Designing a minibinder against a bacterial SRPBCC family protein

The target was an SRPBCC family protein from bacteria: MRQPTGKVEKTSTGADLVIERRFKGTLEEVWESVTNSESTARWIGPWRGEPGVGKTVVLTMSFEDGAPDDEMRIEACDPPHHLAVRSFGQYAVFLEVTLKEVAAGEVLMHFVHHVDQPEMVGDYGAGWEYYLDRLVASRDDSPMPTFDEYYPGQKAYFTNQLE

The starting design was an 88-residue minibinder: MSERYRRLVRRVLEHLEVEPPEPDEDEEEEIFQAALQALEEADDEELTAAEALRLITRRLKERGYRFRMPFFTGMVIAKLAEEEAEEQ

Structure prediction before any mutation:
Amino acid sequence: MRQPTGKVEKTSTGADLVIERRFKGTLEEVWESVTNSESTARWIGPWRGEPGVGKTVVLTMSFEDGAPDDEMRIEACDPPHHLAVRSFGQYAVFLEVTLKEVAAGEVLMHFVHHVDQPEMVGDYGAGWEYYLDRLVASRDDSPMPTFDEYYPGQKAYFTNQLE
Amino acid sequence: MSERYRRLVRRVLEHLEVEPPEPDEDEEEEIFQAALQALEEADDEELTAAEALRLITRRLKERGYRFRMPFFTGMVIAKLAEEEAEEQ
């Protein structure tokens, strides 16, 4: 079983789900892993459309059953440091990624999912632990994790943080 | 089996947001029948929630529909299985 790492912080409007990962490489290399469609295709799915703040791209969730498309509006983009994206509908997400070089050749990613429905933090937490581990694996050719290593087993770790 | 398939289709479609949002009755019926046909073609008494979700979403995508679901399909699968157990 994989061990969850994320933190849940209550907010006035819901909860913030916070996960950190460390990467070897430059800021630009890690940024490309998160933003380039060929790179994202390896861990979450490709995307298409014209990128830019205020623009909407379509992400294909290739590793989910049915490979559904999800429209993602780019709320902020400050390469190579900060990306914020939002989707829409009853299962909308609002995600932020911040990259910081913490030592030569070492990048810290600070990932935040701003959760409107705090009761969902267990589901989202387990899911993001999985996908962020897929991101790590996509960069170093290690074996990809499987979803059942995270879900539903990790749900309680996140929900217990809300009390 | 046909009744179980109809219940599965209804539940799956409740978790998907097939575009356009708020379809008219004709569009709703087309979507429902496409999804039901996908399950009927499988003709599997032991069809799981995961298999139902996979068959329906593939069929809808083949027909040109777009849809949204919980960010992770595992959440939908778990919810569908829970809903089915509650009906027993």

Every structure and outcome here reflects a computed prediction of the interface, not a laboratory measurement.

1. If Phe67Tyr and Thr73Val were made together, the prediction went, the binder would bind far worse. Binder Phe67 had rested against target Pro68, while Thr73, in helix 4, had hydrogen-bonded to target Glu64. This candidate could not be placed reliably on the target, so the starting design stayed. Valine's lack of a hydroxyl is a plausible cause, but neither swap was tried alone.

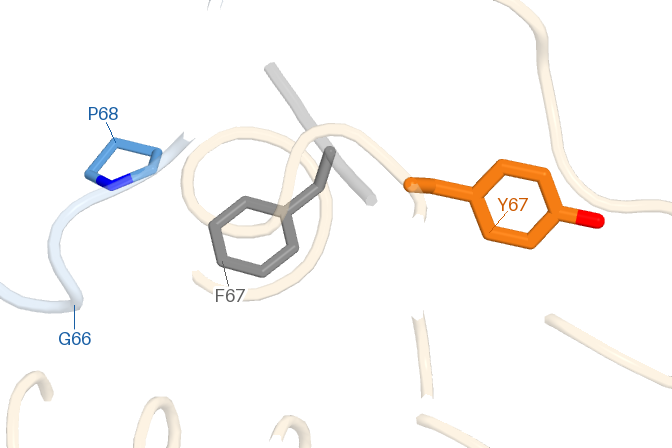
Phe67Tyr, overlaid on the earlier design's pose near target Gly66 and Pro68, with the old side chain gray, the new one orange and target residues blue. Here and below, any dashes link polar atoms that lie close in one sampled model; the description keeps to bonds found in a majority of the models.

2. Introduced into the running best, Phe71Lys produced a large gain in predicted binding. This binder loop residue had nestled against target Ile44, Met61, Val93 and Trp128, and as lysine it formed a salt bridge with target Asp70 instead. Pairing with that acid apparently mattered more than the hydrophobic contact, though neighboring contacts shifted too. The swap was carried forward.

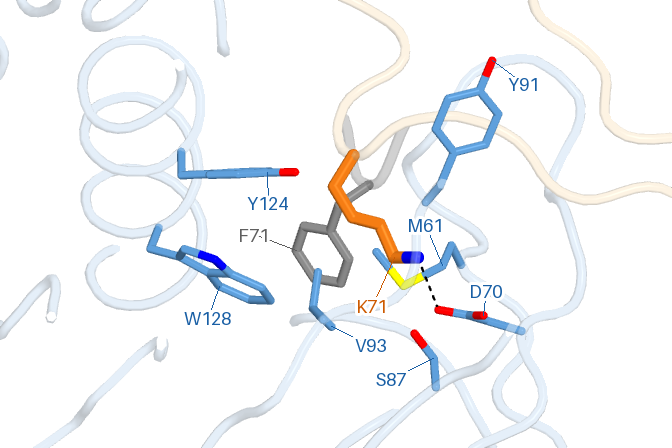
Phe71Lys among target residues including Met61, Asp70, Val93 and Trp128.

3. The Glu14Ser candidate was expected to bind about as well as the running best. Either residue, sitting in binder helix 1, only grazed target Tyr91, so removing the charge presumably cost little. Glu14 stayed.

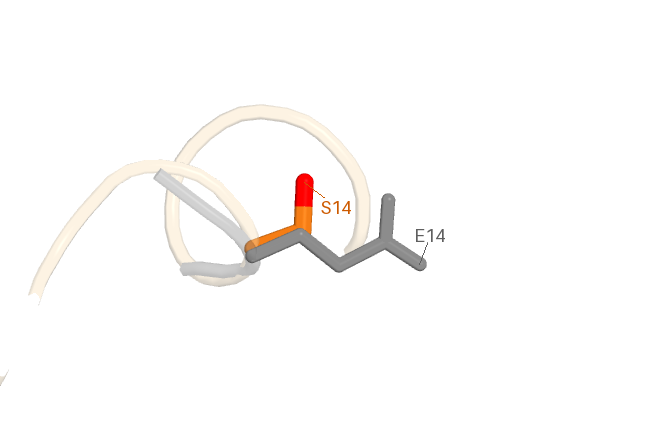
Glu14Ser, with no target residue near enough to draw.

4. Honestly, Pro70Phe with Phe72Asn looked like a big step backward in modelled binding. In the binder's loop, Pro70 had leaned on target Tyr91, and Phe72 had lain against target Glu64, Tyr124, Gly127, Trp128, Tyr131 and Phe147. No trustworthy arrangement emerged afterward, and the pair was dropped. Losing proline's rigidity, losing the aromatic ring at 72, or both could have been responsible.

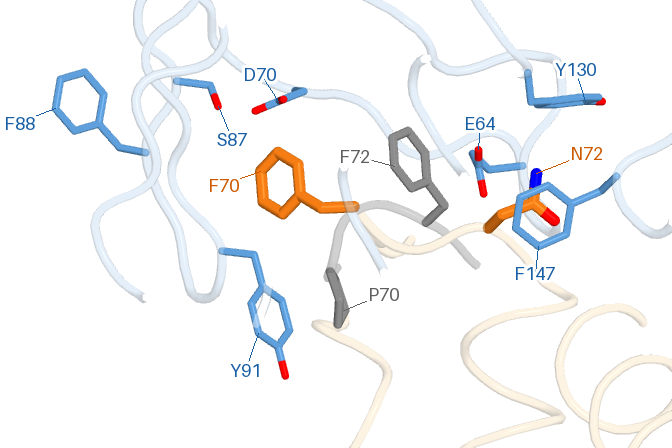
Pro70Phe and Phe72Asn, with target residues including Glu64, Phe88, Tyr91 and Phe147.

5. The predicted change in binding for Thr57Ser was a decrease. Threonine, in binder helix 3, had just brushed target Gly66. Serine settled against it, while binder Thr73 stopped packing against target Asp65. Perhaps the missing methyl group or branching mattered, though the contacts gave no clear answer. The swap was set aside.

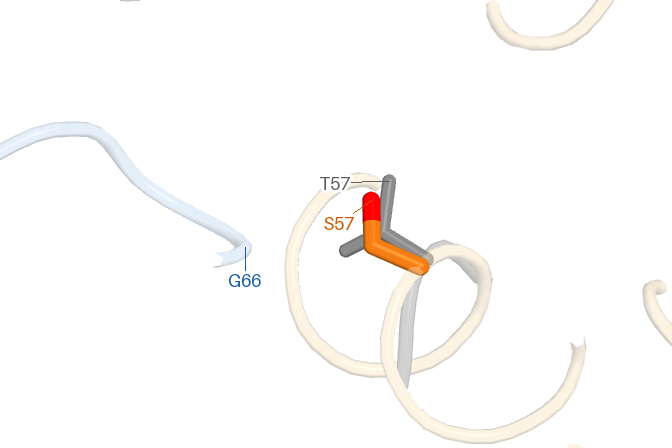
Thr57Ser beside target Gly66.

6. The thing to know about Arg68Ala is that it weakened the computed interaction. From binder strand 2, arginine had made a salt bridge with target Glu71 and lain against target Phe88. Alanine only skimmed target Tyr91, probably lacking both the charge and the reach that this spot rewarded. Arg68 was retained.

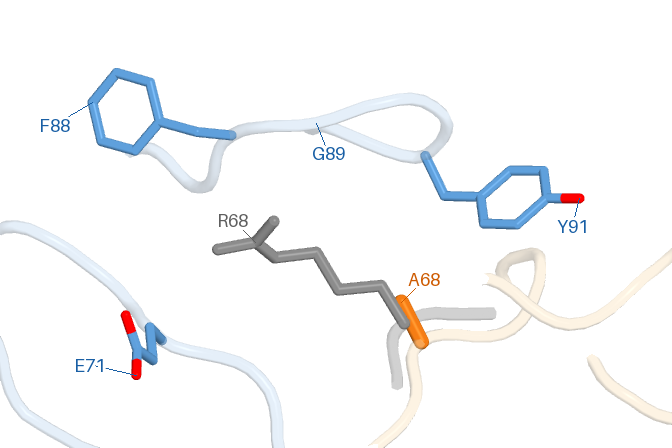
Arg68Ala with target Glu71, Phe88, Gly89 and Tyr91.

7. If Met75Leu was made, the binder was predicted to bind worse. Methionine, in binder helix 4, had touched target Met120, Asp123 and Tyr151, and leucine exchanged the Met120 contact for target Phe147. Both side chains are hydrophobic, so the flexible, unbranched one may simply have fitted better. Met75 stayed.

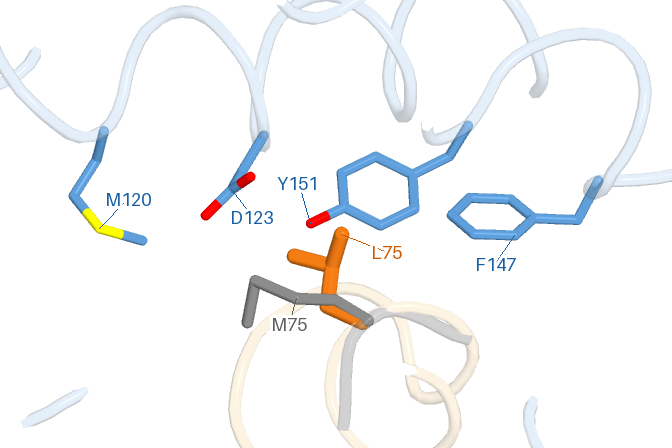
Met75Leu with target Met120, Asp123, Phe147 and Tyr151.

8. Introduced together into the running best, His15Tyr and Glu19Val produced a gain in predicted binding. In binder helix 1, tyrosine preserved the hydrogen bond from its own backbone to target Tyr91. In binder strand 1, Glu19 had sat near the like charge of target Glu71, whereas valine made no lasting contact. Elsewhere, binder Lys79 gained a salt bridge with target Asp123. Relief of repulsion is a reasonable guess, but neither swap could be credited alone. Both were carried forward.

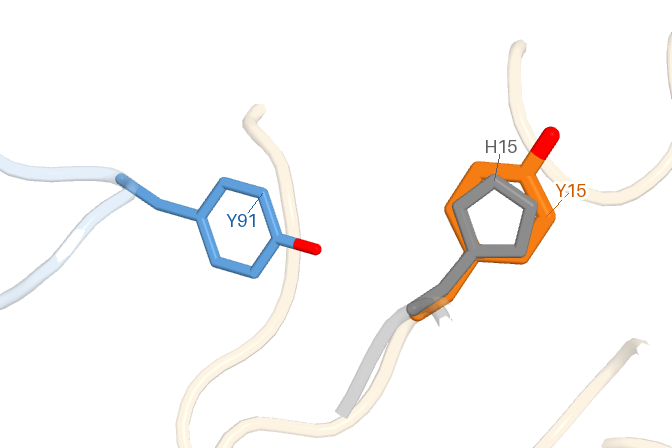
His15Tyr beside target Tyr91.

9. The Phe72Leu candidate was expected to bind far less avidly than the running best. Leucine in the binder's loop still reached target Gly127 and Tyr131, but lost target Glu64, Tyr124, Trp128 and Phe147. New hydrogen bonds from binder Lys71 did not make up the difference. Evidently this aromatic patch called for a broad ring, beyond mere hydrophobicity. Phe72 remained.

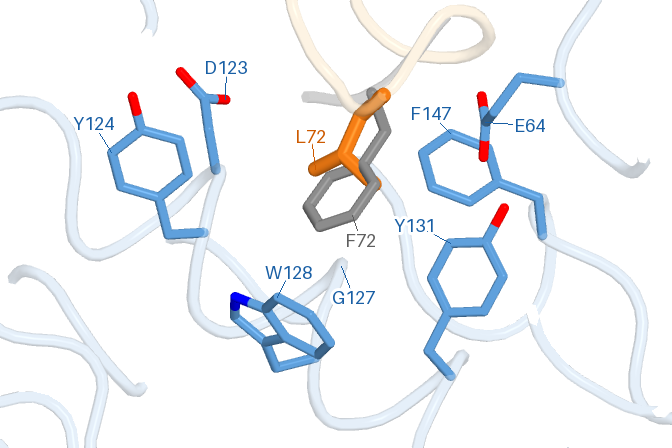
Phe72Leu among target residues including Tyr124, Gly127, Trp128, Tyr131 and Phe147.

10. Honestly, Glu14Asp looked like a wash in the prediction. The shorter acid, like the longer one, made only glancing contact with target Tyr91. Taken with the serine result, this suggested that neither length nor charge mattered much at binder position 14. The running best was unchanged.

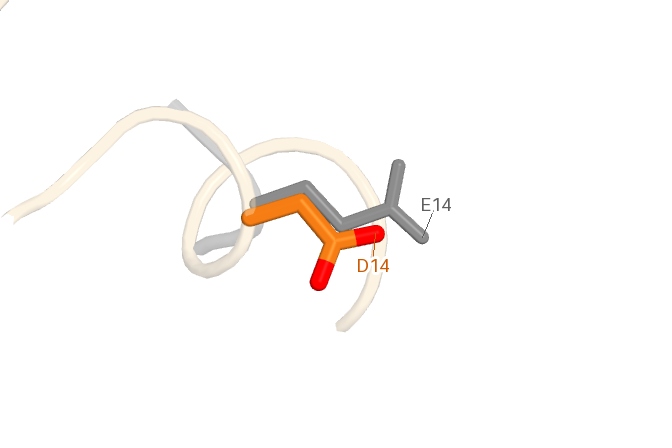
Glu14Asp, with no target residue close enough to show.

11. For Phe72Glu, the computed change in binding was a steep decrease. The binder's ring had spread across the target's aromatic patch, and with glutamate there, no dependable complex was predicted. Burying a charge is costly, and nearby target Glu64 and Asp123 may have added repulsion. The candidate was discarded.

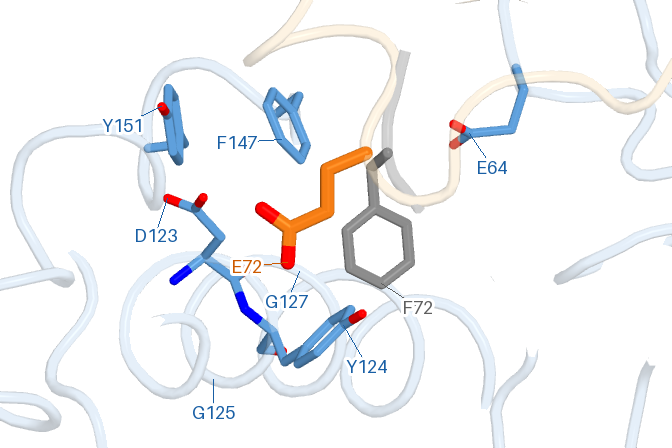
Phe72Glu, overlaid on the earlier design's pose near target residues including Glu64, Asp123, Tyr124 and Phe147.

12. The thing to know about Tyr15Leu is that it weakened the predicted interaction. The backbone hydrogen bond to target Tyr91 survived, but contacts elsewhere vanished, including binder Glu17's packing against target Gln90 and binder Lys79's salt bridge with target Asp123. A ring here may have helped seat the binder, although the local contact did not explain the loss. Tyr15 was kept.

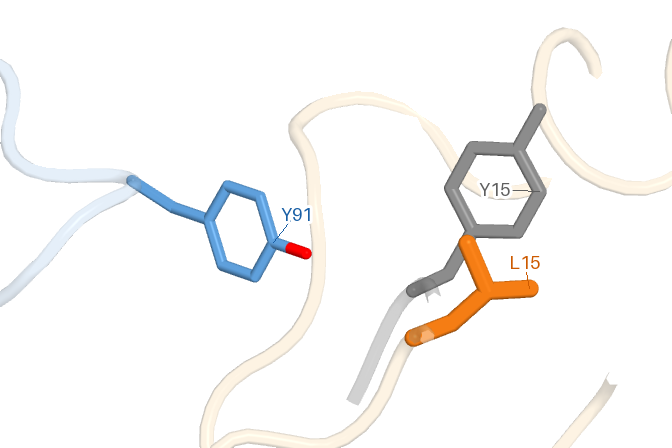
Tyr15Leu beside target Tyr91.

13. If Thr57Val was made, the binder was expected to bind better. Valine kept threonine's contact with target Gly66 and also reached target Pro68. Binder Lys61 gained a salt bridge with target Asp69, while binder Lys79 lost its own with target Asp123. Valine has a methyl where threonine has a hydroxyl, and serine had fared worse, so a branched, nonpolar side chain seemed to suit this target loop. This candidate became the running best.

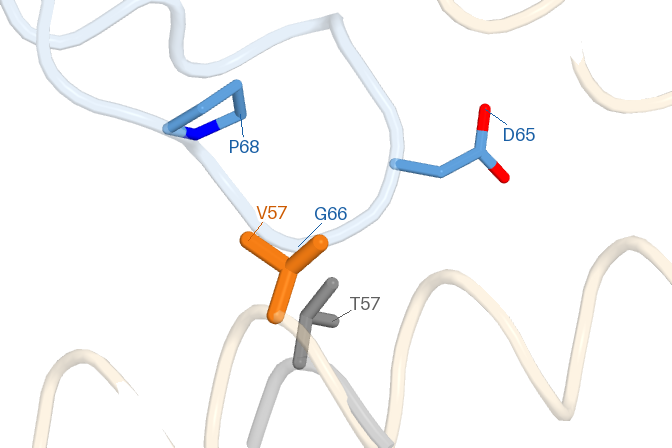
Thr57Val with target Asp65, Gly66 and Pro68.

14. Introduced into the running best, Val12Ile produced no net change in modelled binding. Neither residue, in binder helix 1, held any persistent contact with the target, so the extra carbon probably had nothing to engage. Val12 stayed.

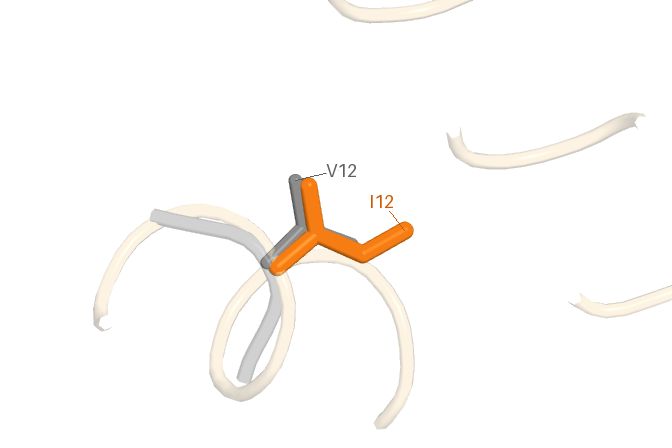
Val12Ile, with no target residue within drawing range.

15. The Lys61Arg candidate was predicted to bind less avidly than the running best. From binder helix 3, lysine had hydrogen-bonded to the backbone of target Ala67 and paired with target Asp69. Arginine bonded to the backbones of target Gly66 and Ala67 but lost that salt bridge, and binder Val57 slipped off target Pro68. Since the charge was unchanged, the bulkier tip may have fitted poorly. Lys61 was retained.

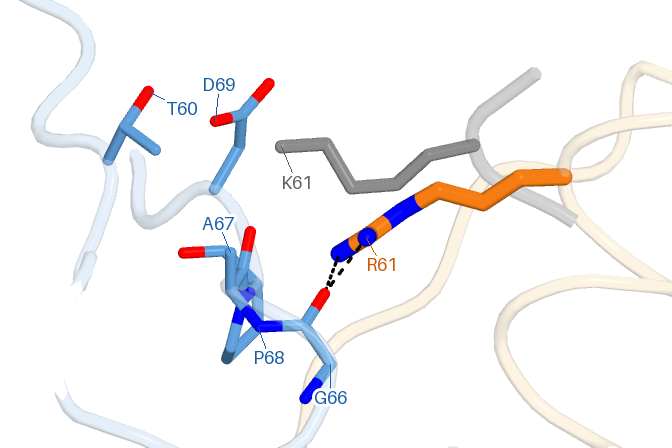
Lys61Arg with target Thr60, Gly66, Ala67, Pro68 and Asp69.

The best design overall was candidate 13, carrying His15Tyr, Glu19Val, Thr57Val and Phe71Lys. Its interface was modelled with confidence, and it was predicted to bind far better than the start.

Its sequence was: MSERYRRLVRRVLEYLEVVPPEPDEDEEEEIFQAALQALEEADDEELTAAEALRLIVRRLKERGYRFRMPKFTGMVIAKLAEEEAEEQ

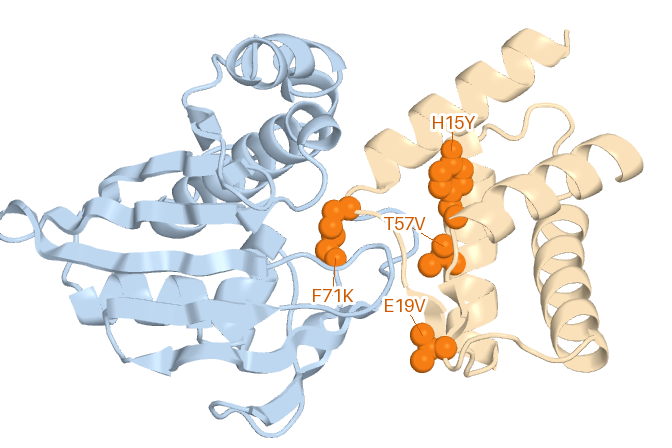
The whole final complex, with the target pale blue, the binder pale orange and the side chains that differ from the start as orange spheres.

So what did this target want? Above all, the predictions favored a binder loop with lysine at 71, paired with target Asp70, and phenylalanine at 72, spread across target Tyr124, Trp128, Tyr131 and Phe147. Around that loop, they favored positive charges facing the target's acids, with binder Lys61 at target Asp69 and binder Arg68 near target Glu71, although Arg68 ended up mainly against target Phe88 and Gly89. They also favored well-fitted nonpolar side chains, namely binder Val57 against target Gly66 and Pro68, and binder Met75 against target Asp123 and Tyr151.

On the binder, tyrosine was preferred to leucine at 15, while support for Val19, Pro70 and the hydrogen-bonding Thr73 came only from paired swaps. Positions 12 and 14 were indifferent to what was tried. The predictions argued against a smaller or acidic residue at 72, against trimming 57 or 68, and against assuming that conservative swaps such as Met75Leu or Lys61Arg come free.